Target, a polymerase beta nucleotidyltransferase domain-containing protein from Nitrospirota: MKLTGIQMLQLDNFASRNNIRFIVLFGSQTQALSQEGSDYDIAVSLKGGKSFMSDFDVYSQILDGLSTILQIAYEKIDLTDLDNANILLRYEVTCRGKLLYGDELEYLELKSFAYRDYIDAKRLFDLERDLIGKRQKMILESLDKIISK

Starting binder, a nanobody (numbered sequentially, not by an antibody scheme): EVQLVESGGGLVQPGGSLRLSCAASGRTSNTYIMGWYRQAPGKGRELVAGINIAKDYIGYADSVKGRFTISRDNAKNTLYLQMNSLRPEDTAVYYCAFKIEDIDSSGITIETYWGQGTLVTVSS

Backbone model:
């Protein structure tokens, strides 16, 4: 997605008025092979740490602004609460997403924390996956010996 | 080109119930947000309850959670607000609003259509 200079100015003004900290495009629309007609995954963080999903009026205002500024139909926008995202989602958003609005230094800090948290958690996930895989391989080898016999 | 007509308001004692209806006519395709708002004398208009039809997401103002229920009739373009355990502070003119996306060659715009309102008075 490429924003015009007018859209960037509109987004800046909109985000400032709505106390938004970050707006990040992520998911399939950030990839070179994005499918036509696929939804746009947009993560939003508010200043002060409150979730915009807890207040429908704020949710609706954000959806309105993003739809009209970015020229994306309502039904094609999937809003994600970045402030309450789990470790894997935070990593996907910050490390693989495209920052549409927000202070770049603050975003680099968020990205660094998300990356560190992901790497720490990944070691546990990788260990679990490897242990499950070894057990499955042992089971398959045991079954193969039984069947071939 | 969209007209909304609210009904069901009236005078009710505290603790009572009312059911508001909002009938929509005209070009209502591409309606994504339906909501109830209210405006008390001397105050601004505030959201009471809303629904995003595309995502099946419903939200309520904190002051009405557990007492009010928003619903719609998919076939009839009608929005409802069931108001239970009414309080004097719920006294206001209640408006329904439909947000409709208009897509043409110049782009996407969002039009909000409002009804004329229905008065709810909760007398102590």
């Amino acid at each position: 997605m490429k924003l015009t200079g007018i859209q960037m100015l509109q987004l800046d003004n909109f985000a400032s008025r709505n106390n938004i900290r970050f707006i990040v495009l992520f998911g399939s629309q950030t990839q070179a092979l994005s499918q036509e007609g696929s939804d746009y995954d947009i993560a939003v963080s508010l200043k002060g740490g409150k979730s915009f999903m807890s207040d429908f009026d704020v949710y609706s205002q954000i959806l309105d602004g993003l739809s009209t500024i970015l020229q994306i139909a309502y039904e094609k926008i999937d809003l994600t609460d970045l402030d309450n995202a789990n470790i894997l989602l935070r990593y996907e958003v910050t490390c693989r997403g495209k920052l549409l609005y927000g202070d770049e230094l603050e975003y680099l800090e968020l990205k660094s924390f998300a990356y560190r948290d992901y790497i720490d958690a990944k070691r546990l996930f990788d260990l679990e996956r490897d242990l499950i895989g070894k057990r499955q391989k042992m089971i398959l080898e045991s079954l193969d010996k039984i069947i071939s016999k | 080109e969209v007209q909304l007509v609210e009904s069901g308001g009236g005078l009710v004692q505290p603790g009572g119930s009312l059911r508001l209806s909002c009938a929509a006519s005209g070009r209502t395709s591409n309606t994504y947000i339906m909501g109830w708002y209210r405006q008390a004398p001397g105050k601004g208009r505030e959201l009471v309850a809303g629904i995003n039809i595309a995502k099946d997401y419903i939200g309520y103002a904190d002051s009405v959670k557990g007492r009010f229920t928003i619903s719609r009739d998919n076939a009839k373009n009608t929005l409802y607000l069931q108001m239970n355990s009414l309080r004097p502070e719920d006294t206001a003119v209640y408006y329904c609003a439909f947000k409709i996306e208009d897509i043409d060659s110049s782009g996407i715009t969002i039009e909000t259509y409002w009804g004329q309102g229905t008065l709810v008075t909760v007398s102590s």

The site was mostly helical, running from target Met53 to Thr68 and continuing through a loop at Gln71 to Ala73 into Tyr74 and Glu75. The binder's CDR1 and CDR2 faced target Phe56, Tyr59 and Tyr74, while CDR3 reached Asp64 and the loop. All structures and binding changes here were computed, not measured. Each trial was compared with the template, meaning the best design up to that point.

## Trial 1: I51A/I58L/E101I

With I51A/I58L/E101I present, the binder's hold was predicted to loosen. Binder Ile51 and Ile58 had only grazed target Phe56, but Glu101 in CDR3 had hydrogen-bonded to target Ser67 and the Tyr74 backbone. Isoleucine's side chain cannot make such bonds, a plausible cost, though the variant had no reliable pose and the three effects could not be separated.

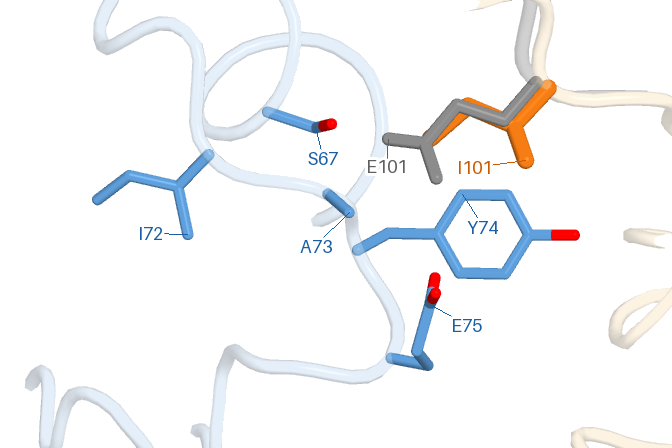
E101I near target Ser67, Ala73 and Tyr74, with the old side chain gray, the new one orange and target residues blue. Each close-up shows one of several predicted models, with close polar atoms joined by dashes; some don't hold up in repeat predictions, and the text doesn't count them.

## Trial 2: I33W/I58W/G107H

Adopting I33W/I58W/G107H meant the target was expected to be held far more weakly. Binder Ile33 in CDR1 had rested against target Phe56, while Ile58 and Gly107 were peripheral. Tryptophan at 33 may have been too bulky, but all three side chains grew and no dependable pose emerged.

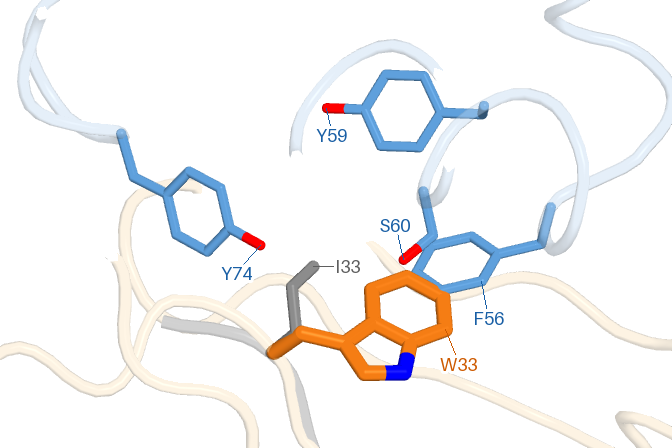
I33W laid onto the template's pose, near target Phe56, Tyr59, Ser60 and Tyr74.

## Trial 3: E101Q

The E101Q variant showed improved predicted binding and became the template. Binder Gln101 kept the hydrogen bonds to target Ser67 and the Tyr74 backbone, stayed against Ala73, and added packing with Tyr74. Glutamine has nearly glutamate's shape, but is neutral and can donate as well as accept hydrogen bonds. That probably suited a surface carrying the acidic Asp64 and Glu75.

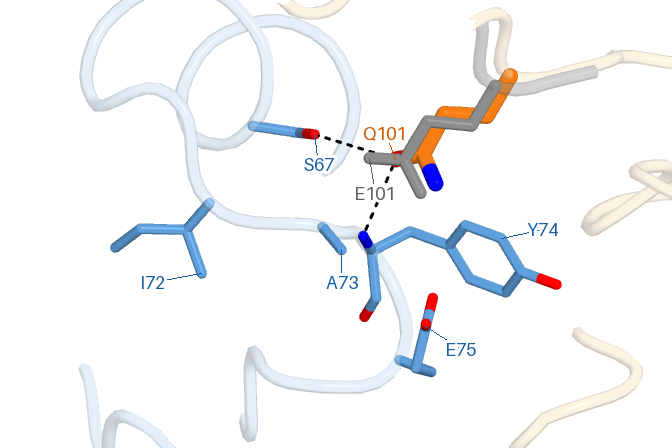
E101Q beside target Ser67, Ala73, Tyr74 and Glu75.

## Trial 4: Y32I/N52D/K55R

Given Y32I/N52D/K55R, the binder was predicted to bind better, and all three substitutions were carried forward. In CDR2, Asp52 kept the asparagine's hydrogen bond to target Tyr59, added one to Tyr74, and nestled against both rings and Phe56. A carboxylate is a good acceptor for tyrosine hydroxyls.

Binder Lys55 had formed salt bridges with target Asp39 and Asp78 and bonded to the Glu75 backbone. Arg55 instead lay against Leu63 and Tyr74 and bonded to the backbone of Tyr74 and Ile77. In CDR1, Ile32 retained the tyrosine's contact with target Tyr74 but gave up Leu63 and a hydrogen bond to Asp64.

Elsewhere, binder Ile33 reached target Tyr74, Gln101 bonded to Glu75, Ile108 replaced Gln101 against Ala73, and Lys99 lost its bond to Ser60. The closer grip around Tyr74 may explain the gain, but no substitution could be credited individually.

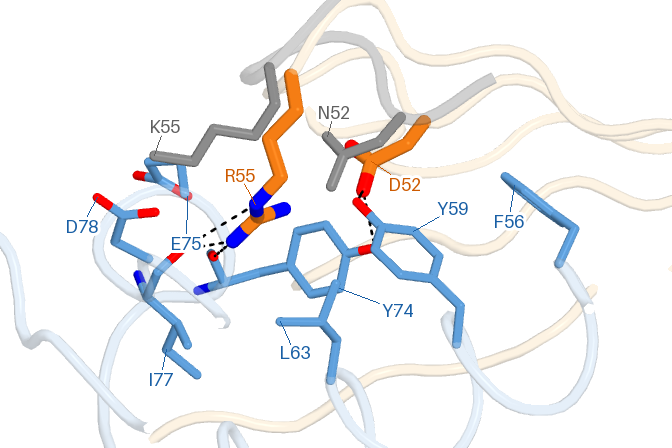
K55R and N52D among target Phe56, Tyr59, Leu63, Tyr74 and Ile77.

## Trial 5: G107R

With G107R in place, the modelled hold stayed about the same, so the template stood. Both glycine and arginine at this CDR3 position only skimmed target Gln71, and the added charge found no partner.

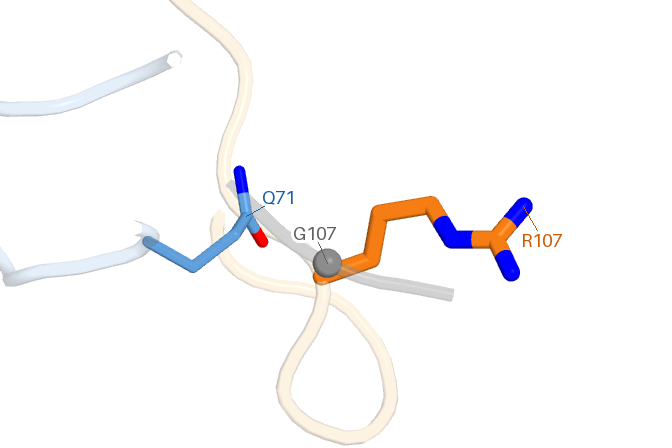
G107R near target Gln71.

## Trial 6: G50N

Once G50N was adopted, the target was predicted to be held more weakly. Asn50 in CDR2 touched target Phe56 more fully than glycine had, but binder Ile33 lost Phe56 and Ser60, and Asp52 lost its hydrogen bond to Tyr59. The new side chain apparently disrupted better contacts than it supplied.

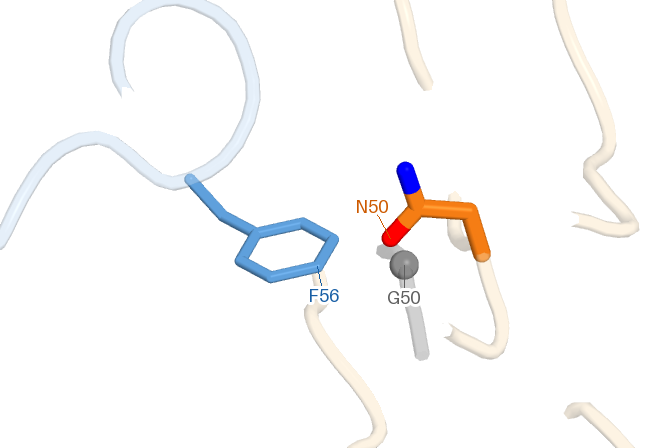
G50N beside target Phe56.

## Trial 7: D52T/I103V/I108L

The D52T/I103V/I108L variant showed greatly reduced predicted binding and could not be placed with confidence. Binder Asp52 had bonded to both target tyrosines, which a shorter, neutral threonine would struggle to reproduce. In CDR3, Ile108 had covered target Gln71 to Ala73 with a backbone bond to Gln71, while Ile103 had merely brushed Ala73. Position 52 was the natural suspect, though reshaping 108 could also have mattered.

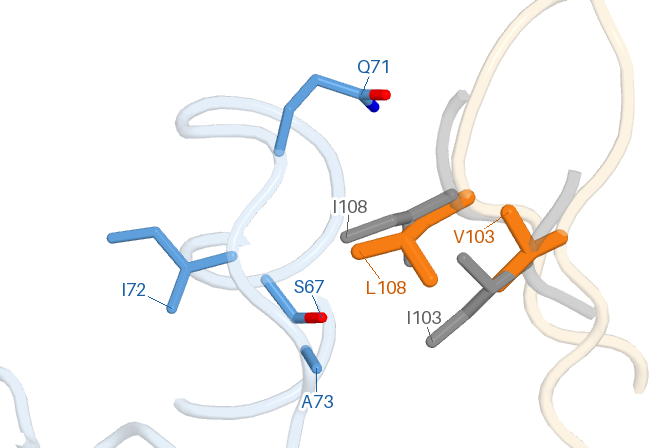
I108L and I103V near target Gln71, Ile72 and Ala73.

## Trial 8: I51T

Given I51T, the binder was expected to bind about as well as before, and the substitution was not kept. Either residue had only marginal contact with target Phe56, so making this CDR2 position more polar probably left the interface undisturbed.

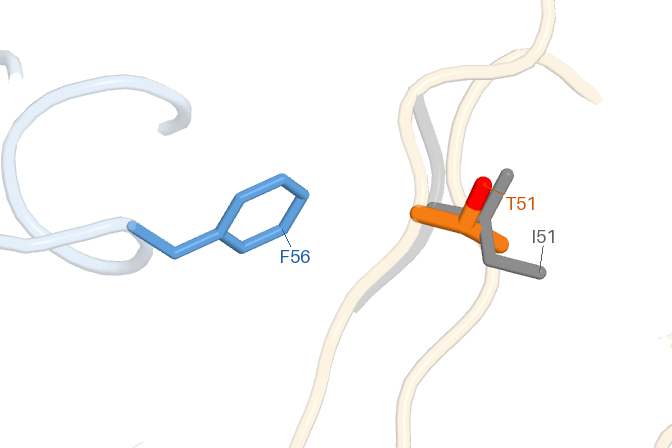
I51T near target Phe56.

## Trial 9: I33M/R55S

With I33M/R55S present, the predicted hold loosened sharply. Binder Met33 kept isoleucine's contacts with target Phe56, Ser60 and Tyr74 and extended to Tyr59 and Leu63, while Ile32 gained a backbone bond to Tyr74. Ser55, however, lost arginine's packing and backbone bonds and hardly reached Tyr59. That loss most likely outweighed the additions, although methionine was not tested alone.

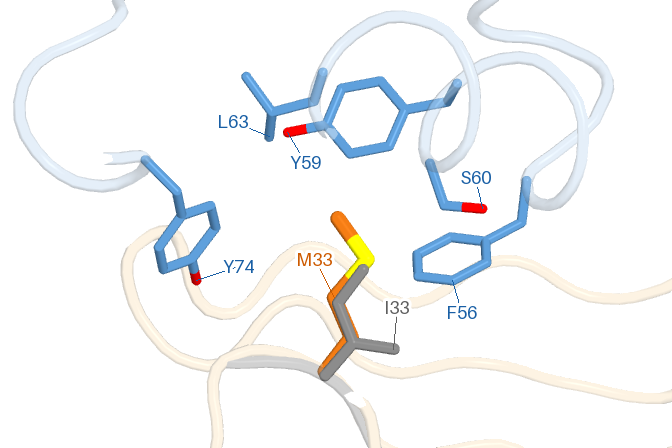
I33M among target Phe56, Tyr59, Ser60, Leu63 and Tyr74.

## Trial 10: G50I

Adopting G50I left the target held far more weakly in the model. Binder Ile50 met target Phe56, and Ile110 picked up Tyr74, but the losses seen with asparagine recurred: Ile33 left Phe56 and Ser60, and Asp52 no longer bonded to Tyr59. Since polar and hydrophobic side chains broke the same contacts, the problem was probably space.

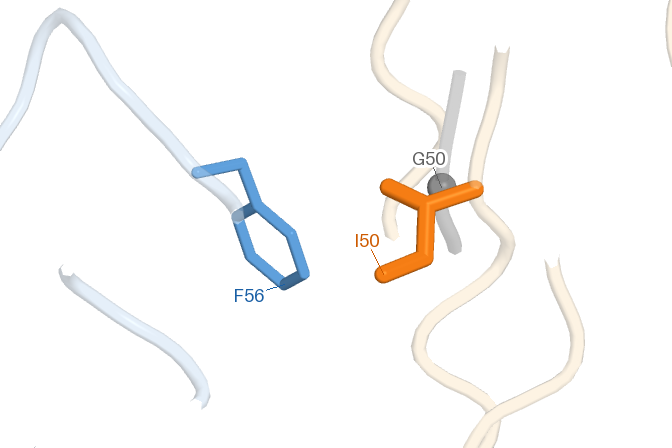
G50I beside target Phe56.

## Trial 11: R55F/Q101Y

The R55F/Q101Y variant showed much poorer computed binding, with no trustworthy pose. Binder Arg55 and Gln101 had both hydrogen-bonded to the target's Tyr74 backbone, and had also bonded to Ile77 and Glu75, respectively. Phenylalanine has no side-chain donor and tyrosine puts its hydroxyl on a rigid ring, so the pair presumably could not maintain that network.

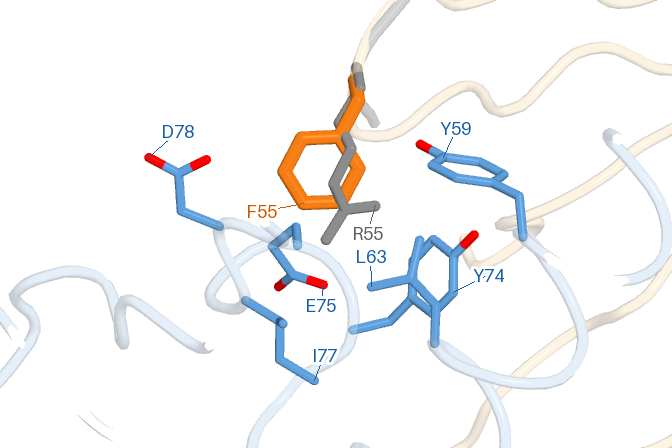
R55F laid onto the template's pose, near target Leu63, Tyr74 and Ile77.

## Trial 12: I51W/A54P

Given I51W/A54P, the binder was predicted to bind better, and this became the template. The contacts did not explain it: binder Trp51 still only grazed target Phe56, and Pro54 sat against Tyr74 and Glu75 as alanine had. Proline may have stiffened CDR2 in a useful shape, but tryptophan could also have contributed.

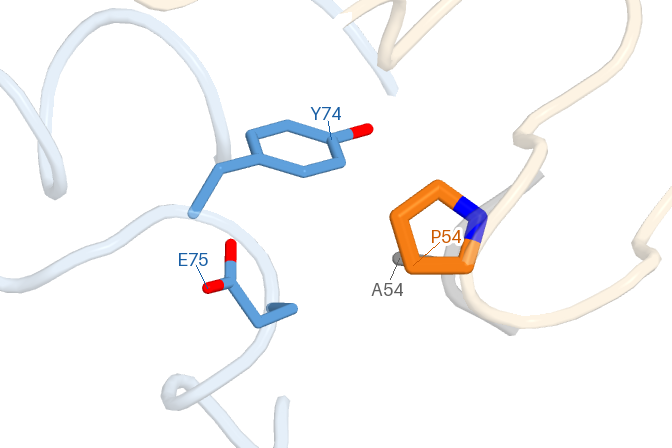
A54P beside target Tyr74 and Glu75.

## Trial 13: D52L/P54K/I110M

With D52L/P54K/I110M in place, the hold was expected to loosen greatly, and the pose became uncertain. Leucine at binder position 52 could not hydrogen-bond to target Tyr59 and Tyr74, and lysine removed proline's constraint at 54. Methionine replaced CDR3's Ile110, which had leaned on target Asp64 and Thr68. As in trial 7, losing Asp52 was a likely but unisolated cause.

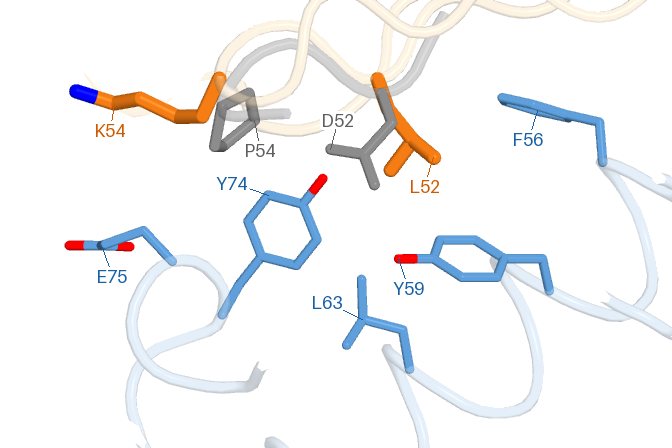
D52L and P54K near target Phe56, Tyr59, Tyr74 and Glu75.

## Trial 14: Y57V

With Y57V adopted, the target was predicted to be held about equally tightly, so tyrosine stayed. Binder Tyr57 in CDR2 had bonded to the target's Met53 backbone and touched Met53, Phe56 and Tyr59, whereas valine kept only Tyr59. The extra contacts apparently contributed little net binding in the model.

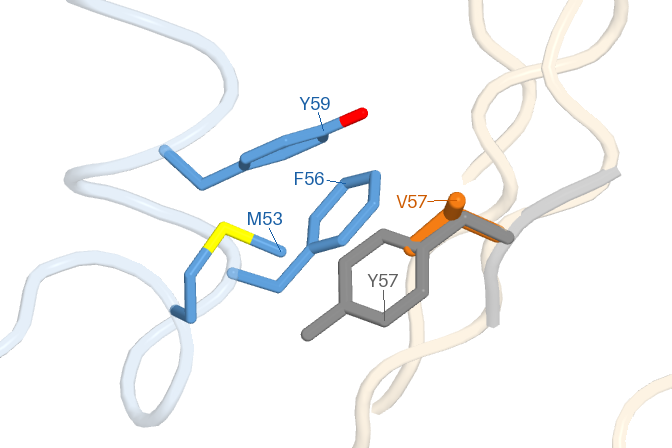
Y57V near target Met53, Phe56 and Tyr59.

## Trial 15: I32E/R55S/I108F

The I32E/R55S/I108F variant showed far weaker predicted binding and lacked a reliable pose. Glutamate put a charge where binder Ile32 had touched target Tyr74, serine again removed arginine's reach to the target backbone, and phenylalanine added bulk where Ile108 had fitted the loop at Gln71 to Ala73. Any of these could have hurt.

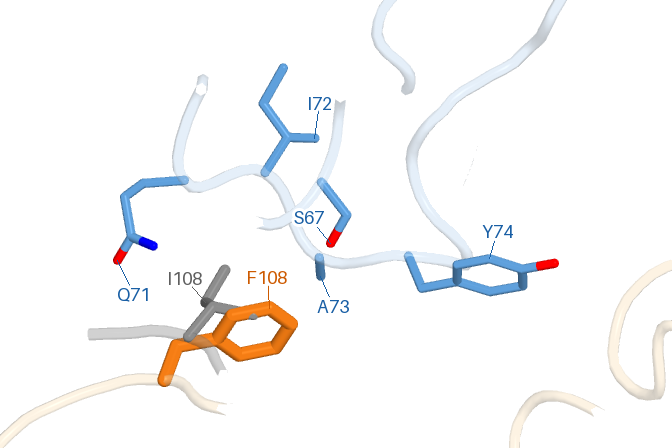
I108F laid onto the template's pose, near target Gln71, Ile72 and Ala73.

## The resulting design

The best design came from trial 12 and carried Y32I/I51W/N52D/A54P/K55R/E101Q. It was predicted to bind far better than the start, with a confidently modelled interface.

Final sequence: EVQLVESGGGLVQPGGSLRLSCAASGRTSNTIIMGWYRQAPGKGRELVAGWDIPRDYIGYADSVKGRFTISRDNAKNTLYLQMNSLRPEDTAVYYCAFKIQDIDSSGITIETYWGQGTLVTVSS

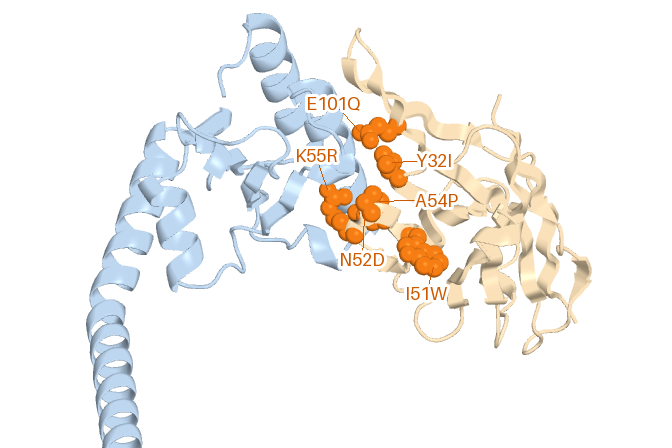
The whole final complex, with the target pale blue, the binder pale orange and side chains that differ from the start as orange spheres.

## What the predictions favored

The predictions favored surrounding target Tyr74 with both packing and hydrogen bonds. On the binder, that meant a neutral amide at 101, the only gain traced to a single substitution. Aspartate at 52 linked target Tyr59 and Tyr74, a long donor such as arginine at 55 reached the target backbone, and isoleucines at 32 and 33 supplied hydrophobic contact. Proline at 54 was favored together with tryptophan at 51.

Binder Leu47 against target Phe56 and Asp57, the Lys99 salt bridge to Asp64, and Ile108 and Ile110 along the loop and helix completed the interface, though none was varied alone. Positions 51, 57 and 107 tolerated the single substitutions tried.

The clearest thing to avoid was a side chain at binder position 50, where glycine seemed to leave necessary room beside target Phe56. Combinations that replaced Asp52 or Arg55, or put a hydrophobic or aromatic residue at 101, were also consistently predicted to weaken binding.